The target was the 4-oxalocrotonate tautomerase domain-containing protein from Maritalea.

Target sequence: MPLLHVKALPQSTQVNVPEVLRKTCIAIADAYGCPVEYVSATWQEIAPDHYVVGGQGGAVRQPTHTHPPVAELLCLKGKDEATIEATLQAAGQSLGEGLGLGGNVFVTYHQVGKGRIYDDGAVYK

Starting nanobody, numbered sequentially along the chain: EVQLVESGGGVVQPGGSLRLSCAASGSISSIYSMAWYRQAPGKQRELVALIKRSGNTRSADSVKGRFTISRVNAKDTVYLQMNSLRPEDTALYYCYMLQFYDDRELHYWGQGTLVTVSS

The two are predicted to dock like this:
């Protein structure tokens, strides 16, 4: 059940963020090996000048080649390394294509273990 | 390993009812959810209804008020009660299960049971 959280500077007005996230959930689901109904994505806009790259100042709007959107992909542990790599590739590639940023996207893979998820009234062990 | 075996499919007239069942067997630990999916010829597989461990359910808009998913935890069995059937409900119906087993997220599909709604 992958959960993607994306933090990014304001995007071009031509970008449909909800549609980019929807397509990214589909790409993640295919690579991860689950129905898309078990994949979620959230978006948090970074205020102008609140994203600093060392040696450069802040930025007001999303630059094409710097200040990559920062995405965290949270998954239950137990997928093999090939699946993890494919899932990261799918997430990064879909975000980059949808945002018009190419490879200018940063994605991290985070795992949670047994007994670390509360959902729908229960802790899953 | 887990096996999902569907049953209850068949031919029924419009307005009729069917009850599908899916029996899960094998290495079952912590079931997160069970669901029914369907695929009509030439169409993509779509969610029909799902049920979470808590008993909370979700159904596709096209079947709300007509189809009810339920689960019997003691038997690891899920049912789909299908009422007021329409010709557009004709499809191959698949059982699906997501479980957490030994810190792993595991996904299982049944082979499908055919439902045909025709006069």
């Amino acid at each position: 059940m992958p959960l993607l959280h994306v933090k990014a500077l304001p995007q071009s007005t031509q970008v449909n963020v909800p549609e980019v996230l929807r397509k990214t959930c589909i790409a993640i689901a295919d690579a991860y090996g689950c129905p898309v109904e078990y994949v979620s994505a959230t978006w948090q806009e970074i205020a102008p000048d609140h994203y600093v790259v060392g040696g450069q100042g802040g930025a007001v709007r999303q630059p094409t080649h710097t200040h990559p959107p920062v995405a965290e992909l949270l998954c239950l542990k137990g997928k093999d390394e090939a699946t993890i790599e494919a899932t990261l590739q799918a997430a990064g590639q879909s975000l980059g294509e949808g945002l018009g940023l190419g490879g200018n996207v940063f994605v991290t893979y985070h795992q949670v273990g047994k007994g670390r998820i509360y959902d729908d009234g229960a802790v899953y062990k | 390993e887990v096996q999902l075996v569907e049953s209850g499919g068949g031919v029924v007239q419009p307005g009729g009812s069917l009850r599908l069942s899916c029996a899960a067997s094998g290495s079952i630990s912590s079931i997160y959810s069970m669901a029914w999916y369907r695929q009509a010829p030439g169409k993509q597989r779509e969610l029909v209804a799902l049920i979470k461990r808590s008993g909370n359910t979700r159904s596709a808009d096209s079947v709300k008020g007509r189809f009810t998913i339920s689960r019997v935890n003691a038997k690891d069995t899920v049912y789909l009660q299908m009422n007021s059937l329409r010709p557009e409900d004709t499809a191959l119906y698949y059982c699906y299960m997501l479980q957490f087993y030994d810190d792993r997220e595991l996904h299982y599909w049944g082979q499908g049971t055919l439902v045909t709604v025709s006069s």

All structures and effects on binding were predicted by computer rather than measured.

## Trial 1: position 100

The first replacement was F to I at position 100, in CDR3, where the aromatic ring lay against target M1, L76 and Y124. It was predicted to be favorable for binding, and the variant became the incumbent.

I100 touched the same residues. Binder D102 gained a salt bridge to target K114 and a backbone hydrogen bond to K125, and the backbone of binder S54 bonded to target D120, while binder D103 lost its salt bridge to target K77. The smaller branched side chain probably let the loop settle differently while still covering the hydrophobic patch.

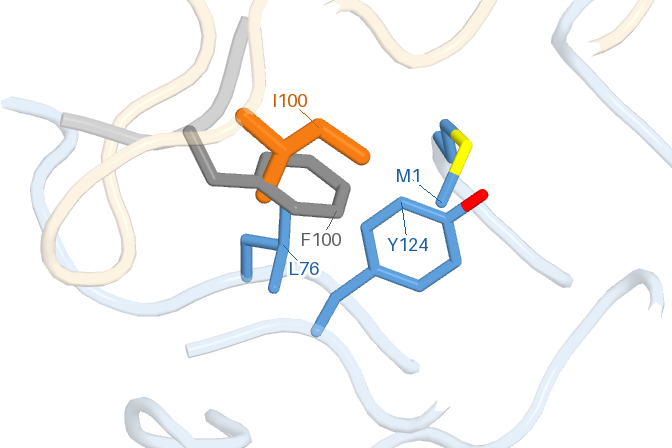
F to I at position 100 beside target M1, L76 and Y124, with the old side chain in gray, the new one in orange and target residues in blue. Here and below, any dashes link polar atoms that lie close in one sampled model; only those that persist from model to model count as bonds in the text.

## Trial 2: position 105

The next replacement was E to Y at position 105. This CDR3 glutamate touched target M1, Y32 and L76, and hydrogen-bonded to the M1 backbone and to Y32. In predicted binding, the variant was severely impaired relative to the incumbent.

No reliable complex emerged. A bulky, neutral ring presumably could not reproduce the carboxylate's hydrogen bonds at the start of the target chain.

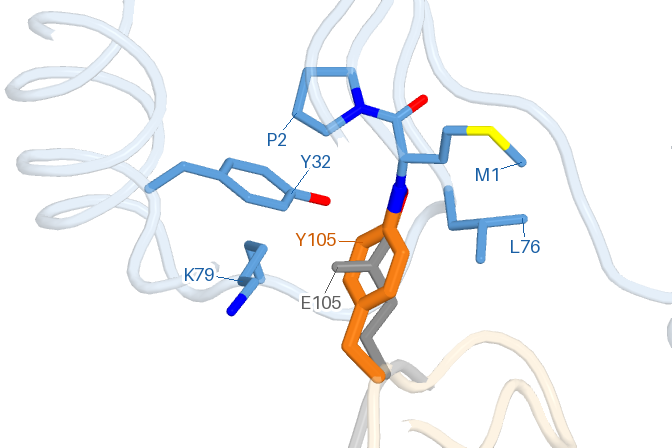
E to Y at position 105, with target M1, P2, Y32, L76 and K79.

## Trial 3: position 32

In CDR1, binder Y32 contacted target M1, Y38, D119 and Y124 and hydrogen-bonded to D119. Replacing Y with V at position 32 made the nanobody bind worse than the incumbent in the prediction.

V32 reached only M1 and Y124. Binder I100 lost touch with M1 and binder D102 lost its links to target K114 and K125, although the bridge from binder D103 to target K77 returned. Valine was apparently too short to span the site, and it had no hydroxyl for D119.

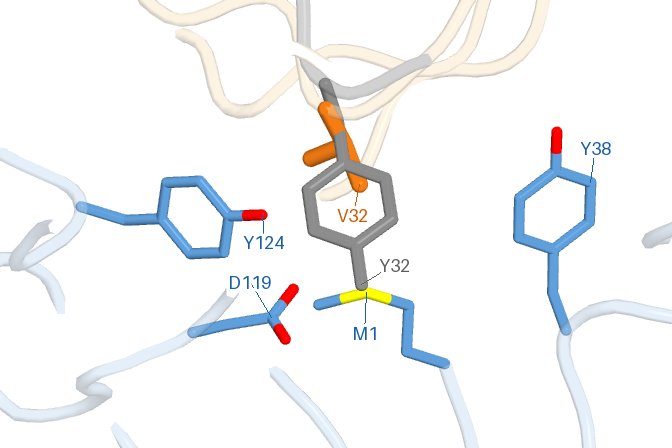
Y to V at position 32, with target M1, Y38, D119 and Y124.

## Trial 4: position 33

The neighboring CDR1 serine hydrogen-bonded to target Y38. It seemed from the modelling that S to L at position 33 left affinity far below the incumbent's.

The variant could not be placed on the target with confidence. Leucine removed the hydroxyl and added bulk, a likely mismatch for a close polar contact.

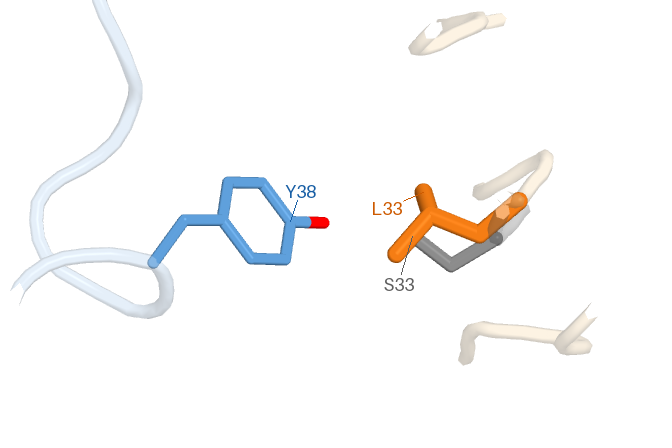
S to L at position 33, with target Y38.

## Trial 5: position 107

Binder H107, late in CDR3, rested against target C34. For H to L at position 107, the computed verdict on binding was strongly unfavorable.

L107 only grazed target G33 and C34, while binder S33 drew into closer contact with target Y38. The flat imidazole may have fitted this loop better than a branched side chain, but such modest contact changes did not explain so large a loss.

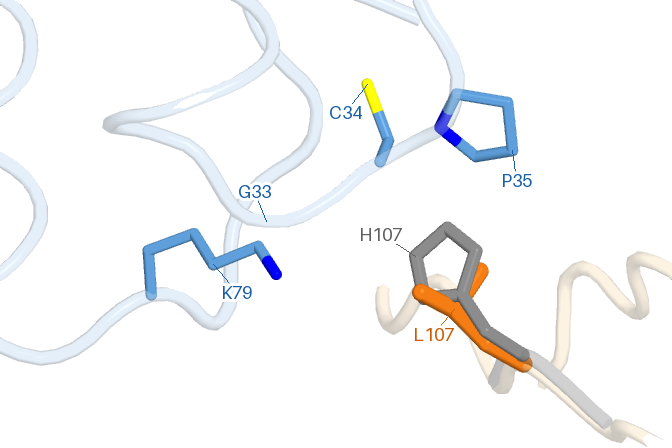
H to L at position 107, with target G33, C34, P35 and K79.

## Trial 6: position 53

In CDR2, binder R53 lay against target Y124. With R to H at position 53, the complex was expected to form much less readily than the incumbent's.

The prediction gave no dependable binding geometry. Histidine is shorter than arginine and mostly uncharged, so it may have lacked both the reach to Y124 and the attraction to the acidic target loop containing D119 and D120.

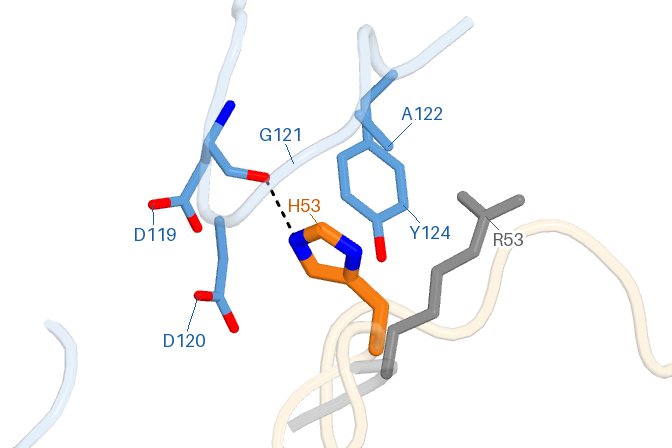
R to H at position 53, with target D119, D120, G121, A122 and Y124.

## Trial 7: position 53

The same arginine, with its contact to target Y124, underwent a different replacement, R to I at position 53. This was predicted to be unfavorable for binding, though less so than histidine.

I53 scarcely reached Y124. The backbone hydrogen bonds from binder S54 to target D120 and from binder D102 to target K125 disappeared, while binder D103 regained its bridge to target K77. Both replacements suggested a need for length or positive charge, although the arginine itself had shown no salt bridge.

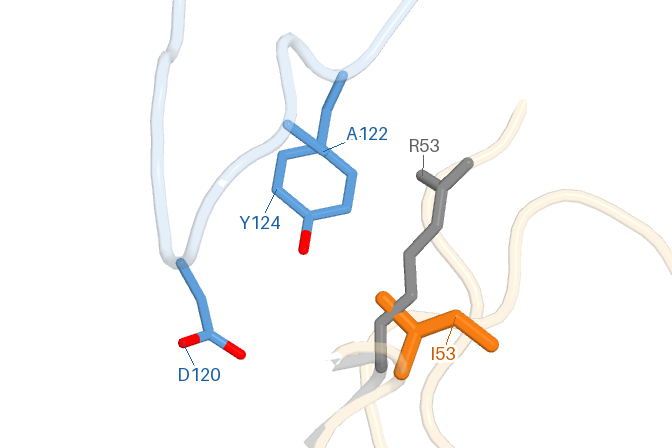
R to I at position 53, with target D120, A122 and Y124.

## Trial 8: position 35

Binder A35, at the end of CDR1, made only glancing contact with target Y38. The variant with A to L at position 35 was greatly impaired in modelled binding.

No credible arrangement of the complex was found. The alanine's light contact need not have meant spare room, and leucine probably crowded Y38 or the surrounding binder side chains.

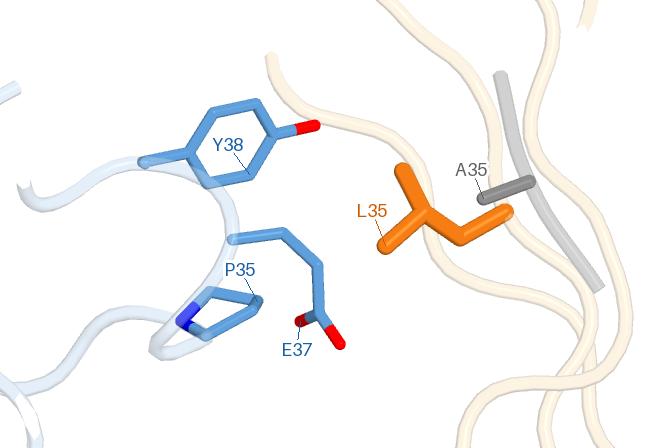
A to L at position 35, with target P35, E37 and Y38.

## Trial 9: position 32

The replacement Y to S at position 32 removed the ring that touched target M1, Y38, D119 and Y124 and whose hydroxyl bonded to D119. It was predicted to make the nanobody bind far worse than the incumbent.

S32 touched only Y124, to which it hydrogen-bonded. Binder I100 again lost M1, binder D102 lost its bond to target K125, and binder D103 again paired with target K77. The decline from tyrosine to valine to serine suggested that size and nonpolar surface mattered here, and that a hydroxyl alone was insufficient.

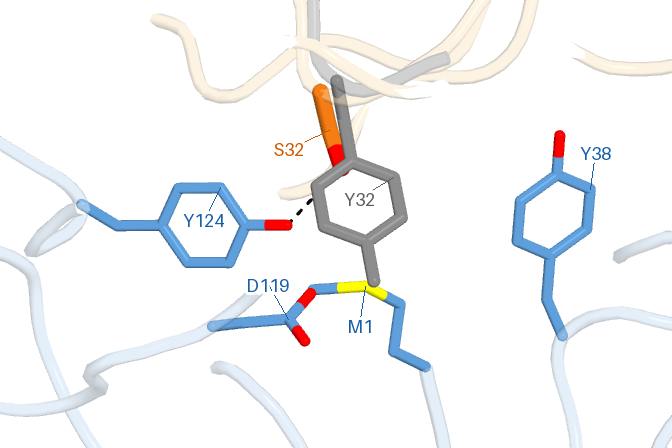
Y to S at position 32, with target M1, Y38, D119 and Y124.

## Trial 10: position 103

In the incumbent, D103 of CDR3 touched target K77, G113 and K114 without forming a salt bridge. According to the calculation, D to A at position 103 left affinity higher. This variant, which retained I100, became the new incumbent.

A103 kept those contacts and added a backbone-to-backbone hydrogen bond with target G78. The small methyl group probably allowed a closer approach and avoided the cost of partly burying an unpaired carboxylate. Nearby lysines were therefore no guarantee that an acid was the best choice.

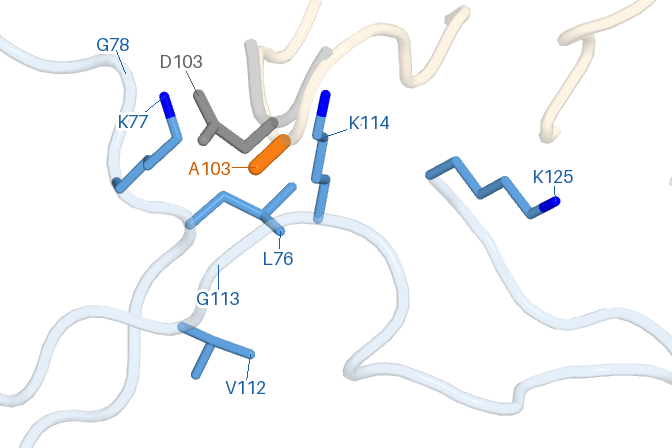
D to A at position 103, with target L76, K77, G78, V112, G113, K114 and K125.

## Trial 11: position 33

Binder S33 still hydrogen-bonded to target Y38. For S to D at position 33, the predicted binding verdict was unfavorable against the new incumbent.

D33 kept the hydrogen bond but brought a negative charge near target D120. Binder Y32 lost its contacts with target M1 and Y38 and its bond to D119, while binder I31 came against target Y124. Repulsion and added bulk may together have shifted CDR1.

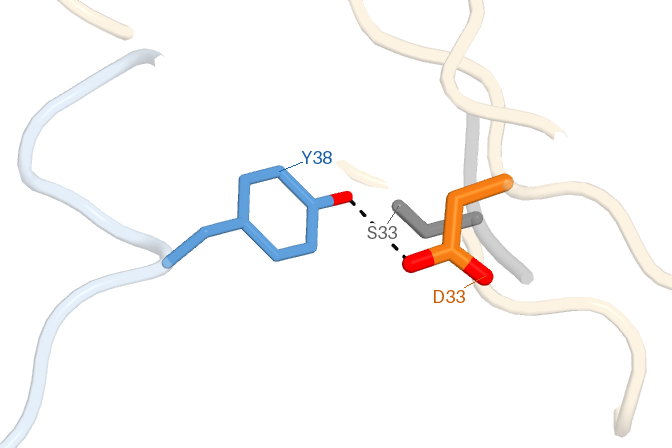
S to D at position 33, with target Y38.

## Trial 12: position 98

Binder L98, in CDR3, sat against target M1 and Y38. With L to F at position 98, the complex was expected to form about as readily as before, and the incumbent was kept.

F98 touched the same residues, but binder K52 lost its salt bridge to target D119 and binder I100 lost contact with M1. The larger ring appeared to be tolerated, its extra surface perhaps offsetting those losses.

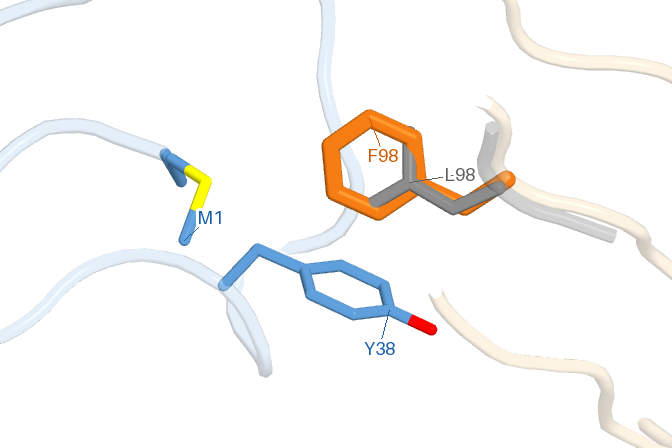
L to F at position 98, with target M1 and Y38.

## Trial 13: position 101

Binder Y101, also in CDR3, only brushed target K125. The replacement Y to E at position 101 was predicted to be roughly neutral for binding and was not carried forward.

E101 remained just as distant and formed no salt bridge with the lysine. The side chain probably faced mostly solvent, where opposite charges attract only weakly.

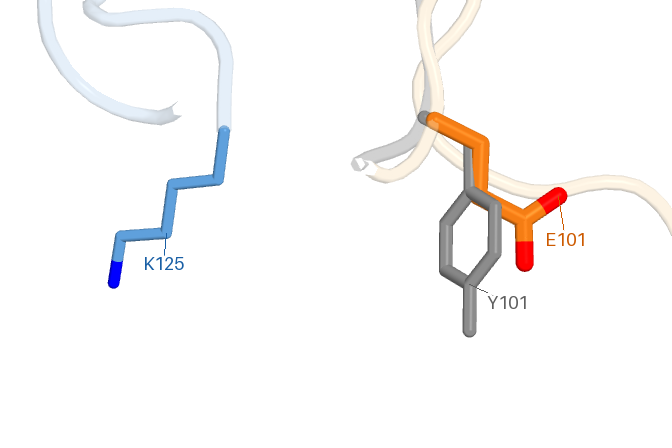
Y to E at position 101, with target K125.

## Trial 14: position 104

Binder R104, in the same loop, had marginal contact with target G78. With R to S at position 104, computed binding was essentially unchanged, and the incumbent stood.

S104 likewise skimmed G78. The arginine's length and charge apparently contributed little, even though it lay between the closely engaged A103 and E105.

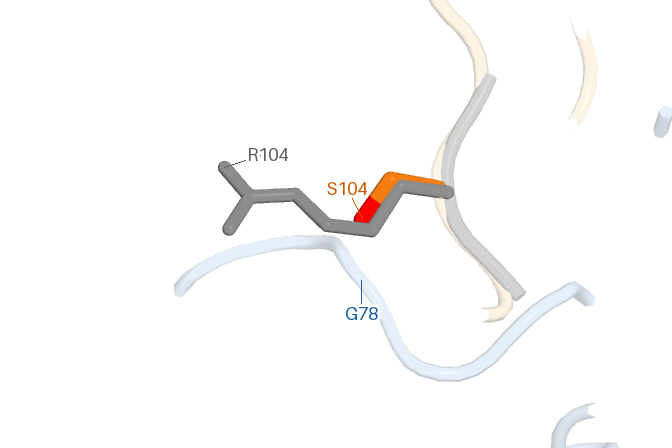
R to S at position 104, with target G78.

## Trial 15: position 33

The replacement S to T at position 33 added a methyl group to the side chain that hydrogen-bonded to target Y38. It was predicted to make the nanobody bind worse than the incumbent.

T33 preserved the bond and made additional contact with Y38, so the contacts alone did not explain the loss. Since leucine, aspartate and threonine are all larger than serine, limited space was a plausible common cause.

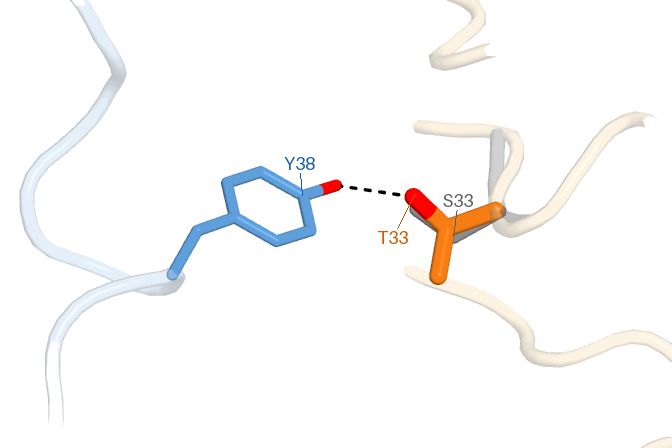
S to T at position 33, with target Y38.

## The resulting design

The best design was the trial 10 variant, carrying F to I at position 100 and D to A at position 103. Its predicted binding was far better than that of the starting nanobody, and its interface was modelled with moderate confidence.

Final sequence: EVQLVESGGGVVQPGGSLRLSCAASGSISSIYSMAWYRQAPGKQRELVALIKRSGNTRSADSVKGRFTISRVNAKDTVYLQMNSLRPEDTALYYCYMLQIYDARELHYWGQGTLVTVSS

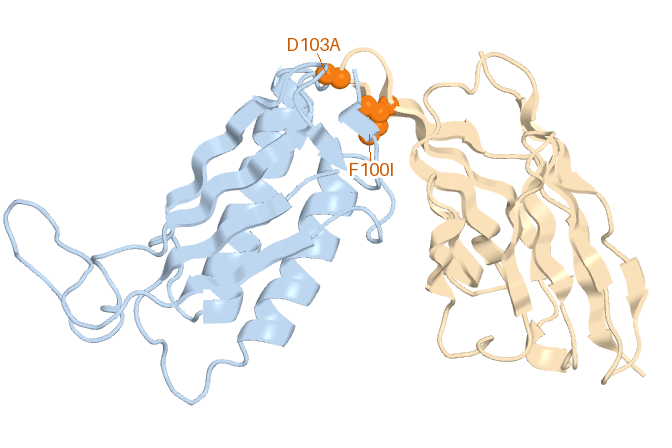
The whole final complex, with the target in pale blue, the binder in pale orange and the side chains that differ from the start as orange spheres.

## What the target favored

The predictions favored hydrophobic coverage of target M1, Y38, L76 and Y124: a tyrosine at binder position 32, leucine or phenylalanine at 98, and isoleucine over phenylalanine at 100. Around this core they favored the hydrogen bonds of binder S33 and E105, histidine at 107 against target C34, and arginine at 53, which finally rested on target A122. Alanine was preferred at 103, where the backbone bonded to target G78.

Other contacts were modelled but not tested by replacement. Binder K52 and S54 engaged target D119 and D120, binder D102 engaged target K114 and K125, and binder Y37, L47, L50, Y96 and W109 covered target P35, E37 and Y38.

Binder positions 101 and 104 tolerated the replacements tried. The predictions argued against added bulk at 33 or 35, an acid at 33 near target D120, shorter side chains at 32 or 53, leucine at 107, and tyrosine in place of E105.